# Reading an antibody interface on bacterial thioredoxin

Target, bacterial thioredoxin: MASQDVLILDAKTFDLEITKKGGGPLLVDFWAEWCGPCRIMGPIVDKVAARFKGTARVGKVDVDENQALAARYAVVSIPTLLLFKDGQVVEHLVGTTTEENLVRLIEQHNS

Starting antibody Fv, heavy and light chains: VH: QVQLQQSGGGLVQPGGSMKIFCAASGFIFYMTELDWVRQSPEKGLEWVAEIIKFVDDYETYYAESVKGRFTITRDDSKSRMSLQMNSLRAEDTGIYYCSGILISGIYWGQGTTVTVSS VL: DIQLTQTPLSLPVSLGDQASISCRSSQSLVDDEGNNLLHWYLQKPGQSPKLLIYKASKRFSGVPDRFSGSGSGTDFTLKISSVEAEDLGVYFCSQTLTGTTFGGGTKLEIK

Computed backbone of the complex, before any changes:
């Protein structure tokens, strides 16, 4: 489903990624299989992951399997995308968005 | 528990205006996206409008049949979404629902009846 | 726009009967990943619609196993293996491939 450039995150692997030094921004897509609009974001997230390979990271969190992780970041509706930099949320988007918007947001924090 | 409580509605003449409301409880409202969907005997269920959060702003989207006449807004301090309906037509008559896709499932308000009749 | 046509408009049954409801789409609802983005809702009298089946055949959490969905592409079927009183109401199909649209509904009622 997700490309090999997209990290499949659970609580353990998310904690590893968020504490990793020098990894660049981390974009996280919170989703569920029963969520129709979440399907729109899948291909977009894949393209973003490929574009920023080596300079930013992209991951997905299935909220059905990771309810505590979603709660930690106050994710209430899906799809929701959170951009992390240095372990902190620096951008959040609720609902669908475009590849162009995501590229712009990541580039703003890629320094 | 998640609740979407609707209010407003009633009878209005063609060309008139009305505002309906959807108040949320049991979840963190400012982290949500909500829609309006209406139901009529003639057309069944029809998506009307949505308001989504993009960074620090909201973006709004409307069905072509209501664009220019309806305005969706939200007030995070009151955990409330509103739909302002202007230049109402007979075909706008129906039951209006607010709806959202939350991590715990898909939720709908109880519905608000809007009747546009002379 | 994608148009969804449901048949029948009304389906009278006796309790314990099998019920079958059809939804036909004006175009294929298969996405790039092979998912059928067709969903089924039940609206019980005096209530708002509730999700039953997503992606054509998958039961949402808490939905009894007497409900099943099948079909692909343009033709989809919801079946109830043994109708119970709480199953009465109006059934809607919905698509999320491009925007969101709904079928006209099928009323399941006791004859």
């Amino acid at each position: 489903m997700a490309s090999q450039d997209v990290l499949i995150l659970d609580a353990k692997t998310f904690d590893l990624e968020i504490t990793k030094k020098g990894g660049g921004p981390l974009l996280v897509d919170f989703w569920a299989e029963w969520c129709g609009p979440c399907r729109i974001m899948g291909p977009i997230v894949d393209k973003v992951a490929a574009r920023f390979k080596g300079t930013a990271r992209v991951g997905k969190v299935d909220v059905d399997e990771n309810q505590a992780l979603a709660a930690r970041y106050a994710v209430v509706s899906i799809p929701t995308l959170l951009l992390f930099k240095d372990g902190q949320v620096v951008e959040h988007l609720v609902g669908t968005t475009t590849e162009e918007n995501l590229v712009r947001l990541i580039e703003q924090h890629n320094s | 528990q998640v609740q979407l409580q609707q209010s407003g509605g009633g009878l209005v003449q063609p060309g008139g205006s009305m505002k309906i409301f959807c108040a949320a409880s049991g979840f963190i409202f400012y982290m949500t996206e909500l829609d309006w969907v209406r139901q009529s005997p003639e057309k069944g269920l029809e998506w009307v409008a949505e308001i989504i959060k993009f960074v620090d702003d909201y973006e709004t989207y409307y069905a072509e049949s209501v664009k220019g006449r309806f305005t969706i807004t939200r007030d995070d301090s009151k955990s409330r979404m509103s739909l302002q309906m202007n230049s109402l037509r007979a075909e706008d008559t129906g039951i209006y629902y607010c709806s959202g896709i939350l991590i715990s499932g898909i939720y709908w308000g109880q519905g608000t009846t809007v009747t546009v009749s002379s | 726009d994608i148009q969804l046509t449901q048949t029948p408009l009304s389906l009278p049954v006796s309790l314990g009967d099998q019920a079958s409801i059809s939804c036909r789409s004006s175009q294929s609802l298969v996405d790039d990943e092979g998912n059928n983005l067709l969903h089924w809702y039940l609206q019980k009298p005096g209530q708002s619609p509730k999700l039953l089946i997503y992606k054509a055949s998958k039961r949402f959490s808490g939905v009894p196993d007497r409900f099943s969905g099948s079909g692909s592409g343009t033709d989809f079927t919801l079946k109830i293996s043994s109708v119970e009183a709480e199953d009465l109401g109006v059934y809607f199909c919905s698509q999320t491939l491009t925007g969101t649209t709904f079928g006209g509904g099928t009323k399941l009622e006791i004859k």

The site surrounds the target's redox motif, W34 to C38, and includes its V75 to P79 loop and the stretch around strand residue V94. Initially, heavy CDR-H3 lies against target W34 and V76, CDR-H2 meets target V94, and the light chain faces target E33 and R39. Numbering is sequential along each chain.

All structures and binding outcomes here are computed estimates, not measurements. Each variant is built on and compared with the running best, at first the starting design.

## 1. Heavy 52 and 53

Do heavy I to M at position 52 and K to I at position 53 increase binding, decrease it or leave it unchanged?

Result: Predicted binding decreases. Before these CDR-H2 changes, heavy I52 grazes target V94 and T96, while heavy K53 rests on target H92 and V94 and shares a backbone hydrogen bond with V94. The variant has no reliable pose, so the cause is unclear.

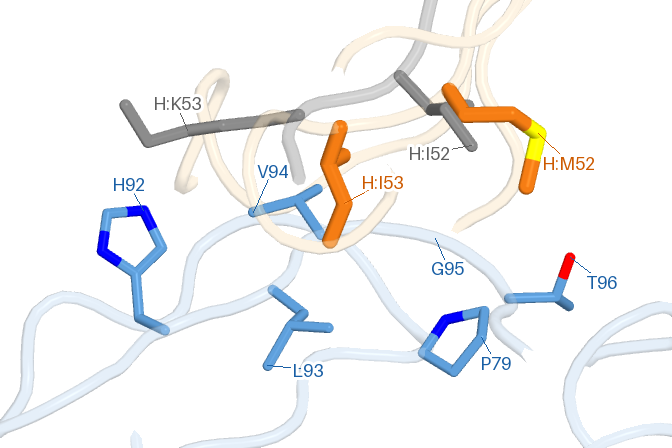
Heavy I to M at 52 and K to I at 53, overlaid on the earlier pose near target H92, V94 and T96, with old side chains gray, new ones orange and target residues blue. In every panel, a dashed line is a polar contact in that particular model; only those that persist from model to model count as bonds in the text.

## 2. Heavy 53 and light 54

Do heavy K to G at position 53 and light Y to N at position 54 strengthen binding?

Result: No, modelled binding gets weaker. Glycine removes the side chain lying on target H92 and V94, and asparagine replaces a framework ring against target E33 and W34. Either could cost packing, though the new pose is uncertain.

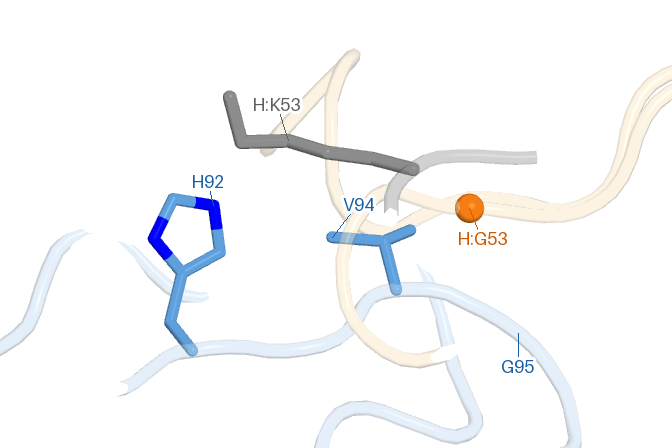
Heavy K to G at 53, overlaid on the earlier pose beside target H92 and V94.

## 3. Heavy 52 and 54

What is the expected effect of heavy I to F at position 52 and F to I at position 54?

Result: Expected to diminish binding. CDR-H2 gains a ring near target V94 and T96 and loses the one against target L93, N101 and L105. No dependable pose shows which matters.

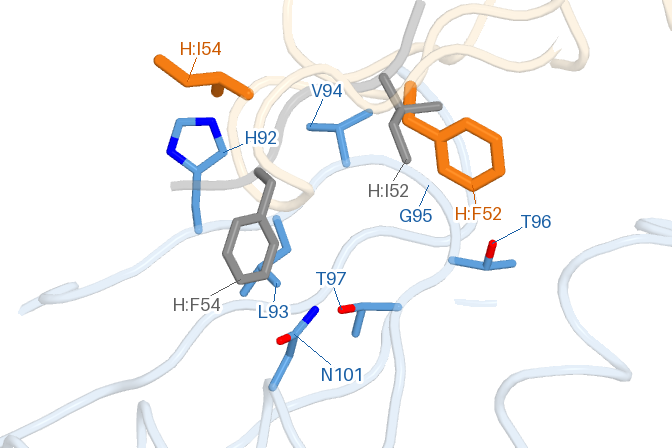
Heavy I to F at 52 and F to I at 54, overlaid on the earlier pose near target L93, V94 and N101.

## 4. Heavy 54 and 103

How would you classify binding after heavy F to Y at position 54 and I to Y at position 103?

Result: Decreased, by prediction. Heavy F54 gains a hydroxyl, and a large ring replaces heavy I103, which nestles among target V63, V75 and V76. Crowding of that nonpolar patch is plausible, but the pose is unresolved.

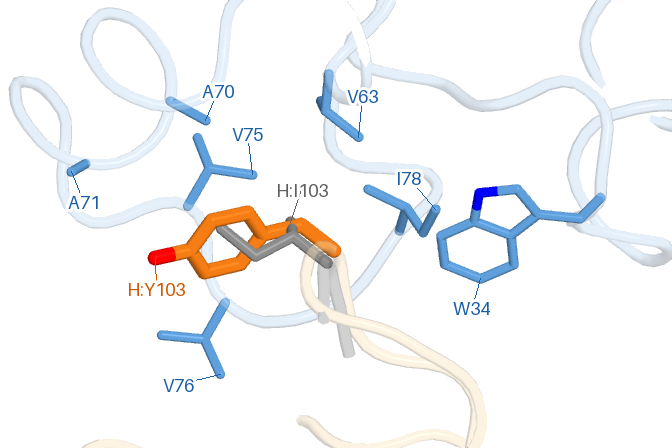
Heavy I to Y at 103, with target V63, V75 and V76.

## 5. Heavy 28 and 53

Is binding stronger with heavy I to L at position 28 and K to S at position 53?

Result: No, it is predicted to weaken. Leucine reshapes a CDR-H1 contact with target V76, and serine shortens the side chain lying on target H92 and V94. Without a trustworthy pose, neither can be singled out.

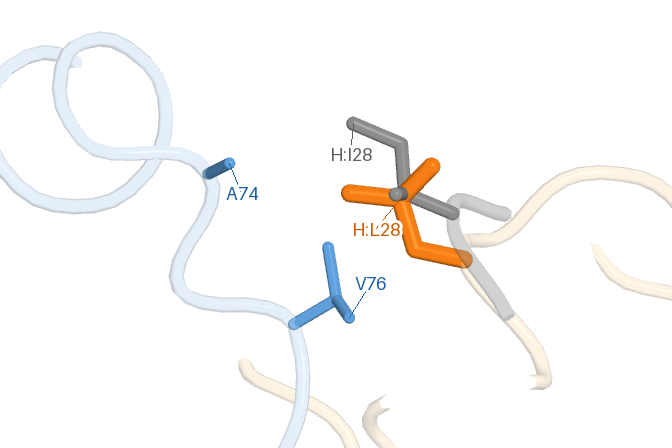
Heavy I to L at 28, near target A74 and V76.

## 6. Heavy 27 and 31

What should we expect from heavy F to M at position 27 and M to L at position 31?

Result: Expected to reduce binding. Both original CDR-H1 residues touch target V76, and heavy M31 also reaches target A74 and H92. The replacements stay nonpolar, so shape may matter, but their placement is uncertain.

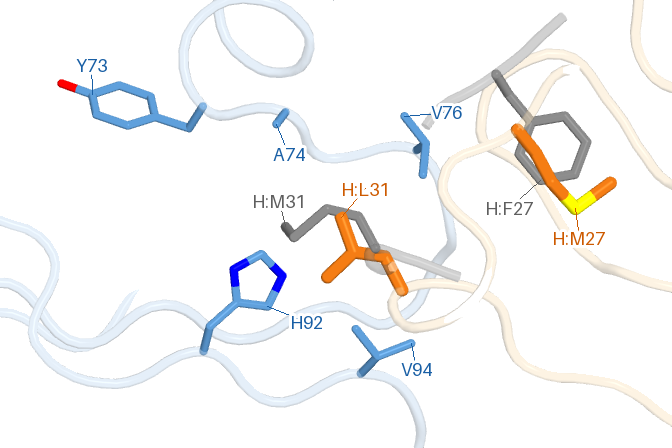
Heavy F to M at 27 and M to L at 31, near target A74, V76 and H92.

## 7. Light 58

Does light K to R at position 58 raise binding, lower it or leave it unchanged?

Result: Essentially unchanged in the prediction. Light K58, in CDR-L2, forms a salt bridge with target E33. Arginine keeps the charge, but no reliable pose confirms the bridge. Lysine stays.

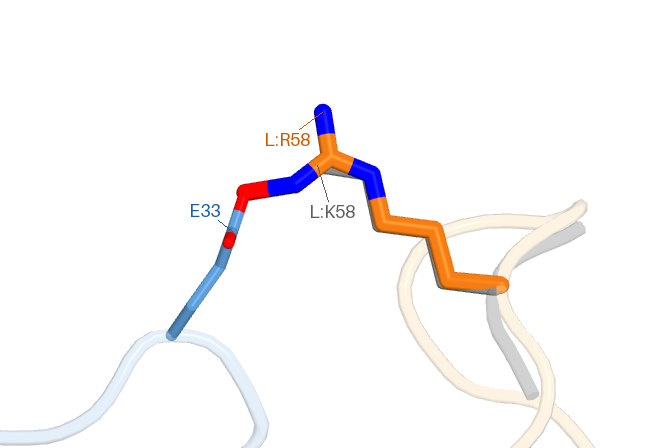
Light K to R at 58, beside target E33.

## 8. Light 31 and 58

Do light D to Y at position 31 and K to V at position 58 tighten binding?

Result: No, computed binding weakens. The changes remove the charges behind two salt bridges, light D31 to target R39 and light K58 to target E33. That may contribute, though the variant cannot be placed with confidence.

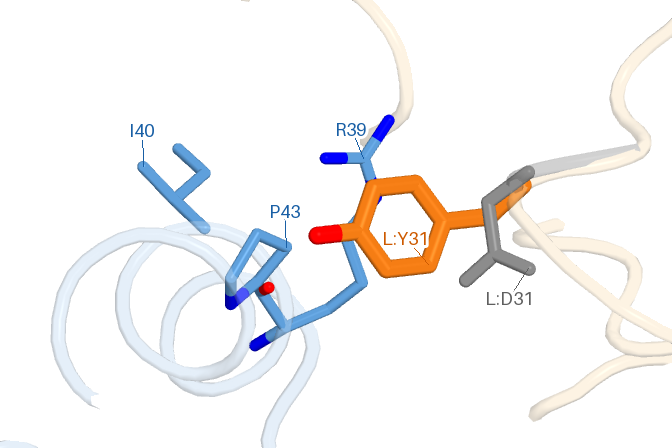
Light D to Y at 31, overlaid on the earlier pose near target R39 and I40.

## 9. Heavy 31 and light 58

What is the likely effect of heavy M to L at position 31 and light K to E at position 58?

Result: Expected to have little effect, and neither change is kept. Heavy L31 retains target V76 and the backbone hydrogen bond to target S77, but loses A74 and H92. Light E58 makes no lasting contact, while heavy V55 picks up target E91. The salt bridge to target E33 seems dispensable here.

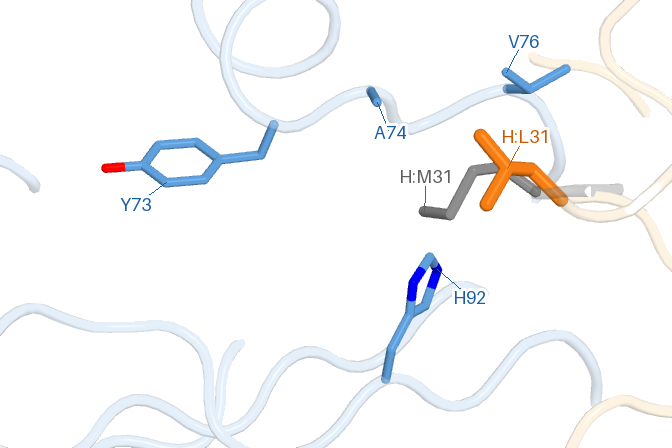
Heavy M to L at 31, near target A74, V76 and H92.

## 10. Heavy 52 and 105

Is binding increased, decreased or unchanged by heavy I to T at position 52 and G to F at position 105?

Result: Decreased, as modelled. Threonine adds polarity near target V94 and T96. Heavy G105, in CDR-H3, only brushes target W34, and a ring there may lack room or stiffen the loop. The pose is too uncertain to tell.

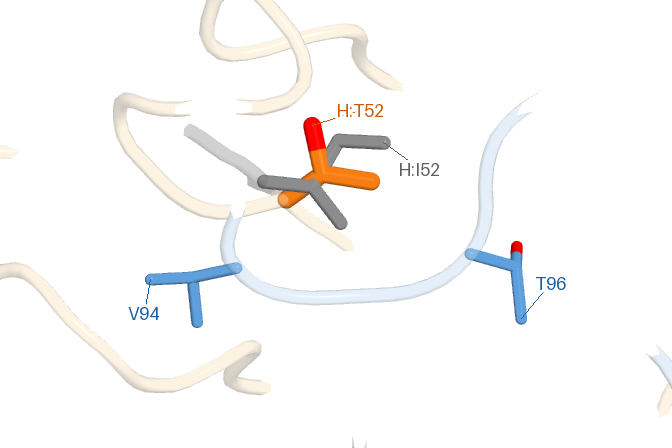
Heavy I to T at 52, overlaid on the earlier pose near target V94 and T96.

## 11. Heavy 54

Does heavy F to I at position 54, on its own, strengthen binding?

Result: Yes, predicted binding is far stronger, and this becomes the running best. The ring lay on target L93, N101 and L105, whereas isoleucine only skims target V94 and T96, and the antibody shifts. Heavy Y30 now meets target V76 and hydrogen-bonds through its backbone to S77, and heavy T32 bonds to the target I78 backbone. Heavy M31 loses target S77 and H92, and heavy K53 loses its bond to target V94.

The gain probably comes from this repositioning more than from isoleucine's own contacts. Variant 3 also carries this change, which suggests that its heavy F52 is the obstacle there.

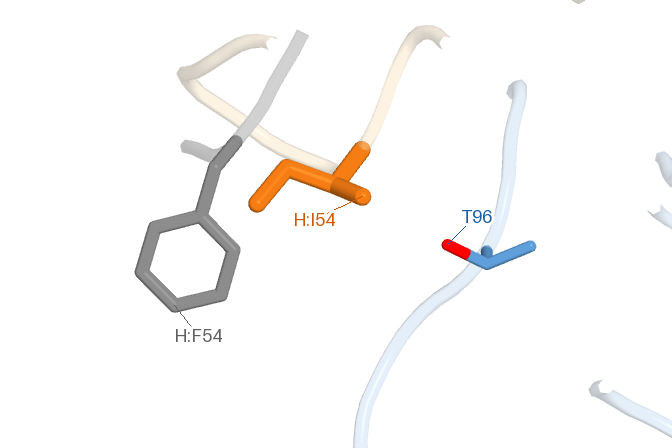
Heavy F to I at 54 near target T96, with the earlier binder overlaid on the variant's pose.

## 12. Heavy 102 and light 37

What effect is expected from heavy L to Y at position 102 and light L to W at position 37?

Result: Expected to diminish binding. Heavy L102 only grazes the target and light L37 has no stable contact, whereas the new tyrosine rests on target V76 and the tryptophan on target G36 and R39. Yet the pose moves, and heavy Y30 and T32 lose their bonds to target S77 and I78. The added packing apparently fails to compensate.

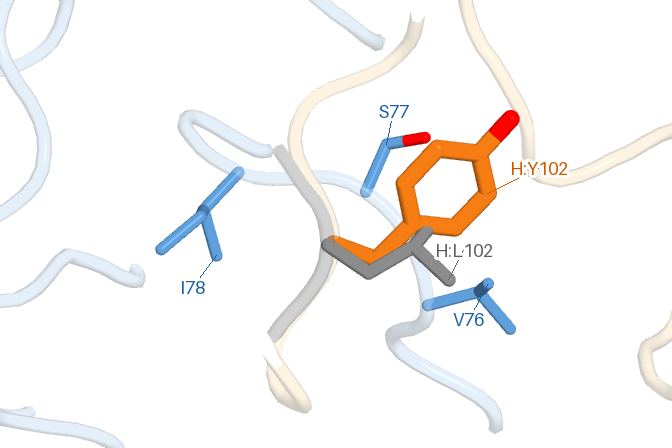
Heavy L to Y at 102, near target V76, S77 and I78.

## 13. Heavy 54

Which way does binding go with heavy I to K at position 54?

Result: Sharply down, by prediction. Lysine replaces a glancing contact with a hydrogen bond to the target T96 backbone. However, the antibody shifts, again losing the heavy Y30 and T32 bonds. One new bond seems a poor trade for that arrangement.

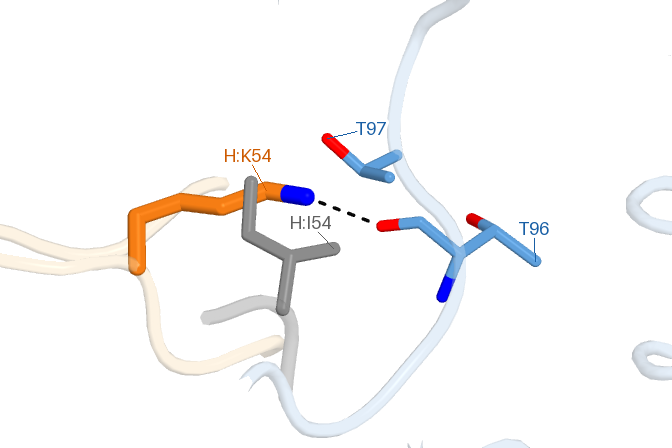
Heavy I to K at 54 near target T96 and T97, with the earlier binder overlaid on the variant's pose.

## 14. Heavy 105 and light 58

Do heavy G to W at position 105 and light K to H at position 58 improve binding?

Result: No, modelled binding is much weaker. Tryptophan adds bulk beside target W34, and mostly neutral histidine replaces the salt-bridge partner of target E33. Variant 9 tolerates losing that bridge, so suspicion falls on the tryptophan, though no firm pose supports this.

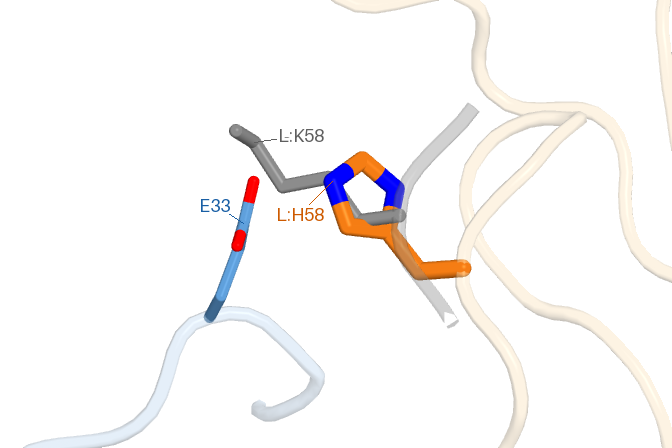
Light K to H at 58, beside target E33.

## 15. Heavy 33 and light 98

What is the expected effect of heavy E to Q at position 33 and light T to E at position 98?

Result: Expected to enhance binding, and both changes enter the running best. Heavy 33 lies on target P37 before and after, and a neutral amide may suit that nonpolar ring better than a charge. Light 98, in CDR-L3, has no persistent contact either way. Heavy I101 trades target I78 for C35 and P37. Neither change is tested alone, so the credit is unassigned.

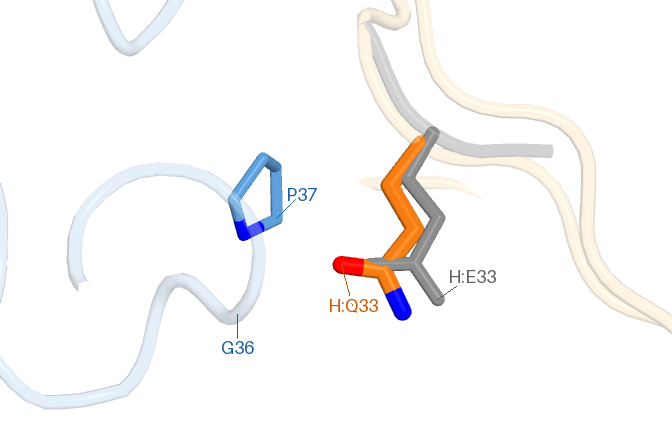
Heavy E to Q at 33, beside target G36 and P37.

## 16. Heavy 53 and 103

How would you classify binding after heavy K to N at position 53 and I to L at position 103?

Result: Greatly decreased in the prediction. In the running best, heavy K53 lies on target V94 and heavy I103 on target V63, V75, V76 and I78, with backbone bonds to target T96 and V76 respectively. Shortening one and rebranching the other could disturb both anchors, but no reliable pose emerges.

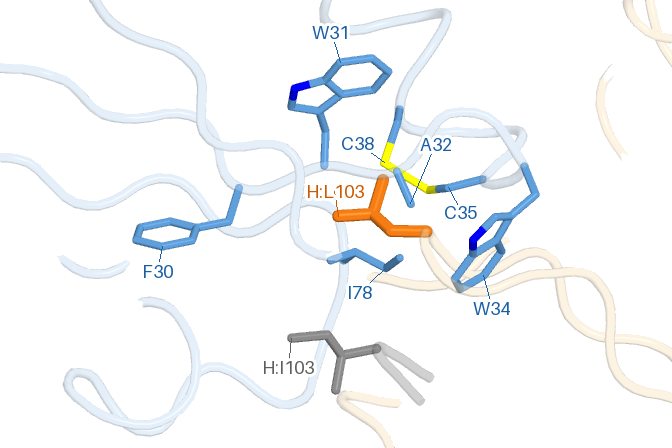
Heavy I to L at 103, overlaid on the earlier pose near target W34, C35 and I78.

## 17. Heavy 54 and 55

Do heavy I to F at position 54 and V to N at position 55 strengthen binding?

Result: Yes, predicted binding strengthens, and both changes are carried forward. Where isoleucine barely reached, the ring lies along target T96, T97 and T98. Heavy N55 gives up valine's contact with target L93, keeps the backbone bond to T96 and adds a hydrogen bond to T97. Heavy K53 gains another bond to target T96, while heavy I101 loses target C35.

The pair seems to suit threonine, which offers both a methyl and a hydroxyl. Phenylalanine now meets a different surface than at the start, so its value probably depends on the pose.

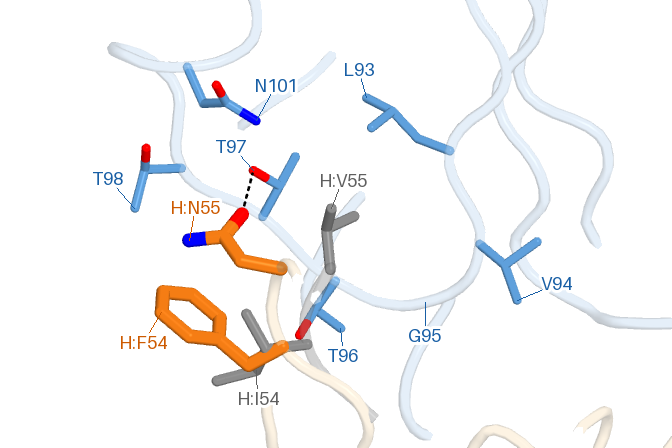
Heavy I to F at 54 and V to N at 55, with target T96, T97 and T98.

## 18. Heavy 31 and 103

What should we expect from heavy M to P at position 31 and I to V at position 103?

Result: Expected to reduce binding. Heavy 31 has no steady contact in either form, and valine keeps all of isoleucine's partners. Heavy T32 gains target S77 and P79, but heavy Y30 loses target V76 and heavy I101 loses target W34. Proline may bend CDR-H1, or valine may fill its patch less well.

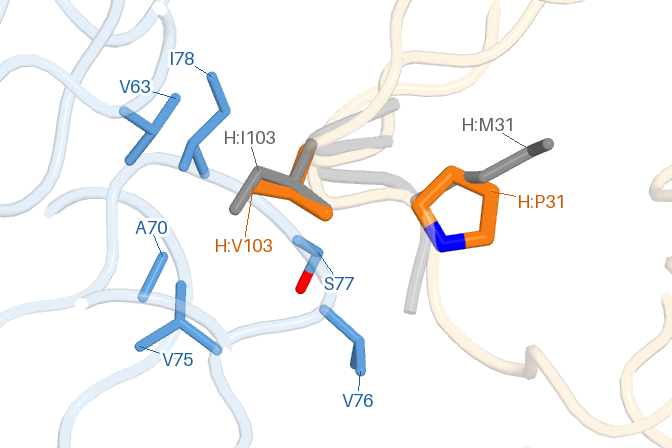
Heavy M to P at 31 and I to V at 103, with target V63, V75, V76 and I78.

## The final design

Variant 17 is the overall best, with a confidently modelled interface and far stronger predicted binding than the start. It carries heavy E to Q at position 33, heavy V to N at position 55 and light T to E at position 98.

Final sequences: VH: QVQLQQSGGGLVQPGGSMKIFCAASGFIFYMTQLDWVRQSPEKGLEWVAEIIKFNDDYETYYAESVKGRFTITRDDSKSRMSLQMNSLRAEDTGIYYCSGILISGIYWGQGTTVTVSS VL: DIQLTQTPLSLPVSLGDQASISCRSSQSLVDDEGNNLLHWYLQKPGQSPKLLIYKASKRFSGVPDRFSGSGSGTDFTLKISSVEAEDLGVYFCSQTLEGTTFGGGTKLEIK

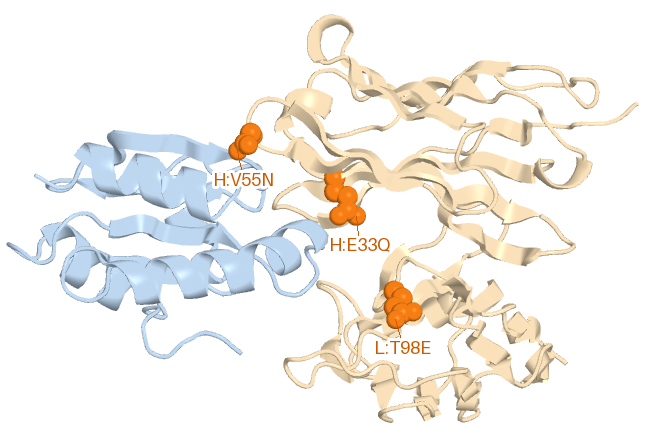
The final complex, with the target pale blue, the binder pale orange and side chains that differ from the start as orange spheres.

## What does this target want from a binder?

The predictions favor nonpolar packing framed by backbone hydrogen bonds. Heavy I103 sits among target V63, V75, V76 and I78, and its backbone bonds to V76. Heavy Y30 and small, polar T32 hold target S77 and I78. Target W34 takes aliphatic heavy I101 and I106 and aromatic light Y54 and F60, while target P37 takes heavy I52, I101 and neutral Q33.

Along target V94 to T98, they favor long heavy K53, aromatic F54 and an amide at heavy 55. At the rim, light L37 meets target R39, and light K58 pairs with target E33, though that charge appears optional.

They disfavor lysine at heavy 54, phenylalanine at heavy 52 and changes that dislodge heavy Y30 and T32, even when new contacts form. Rings at heavy 105 and replacements of heavy K53 or I103 also look risky, though each appears only alongside a second change.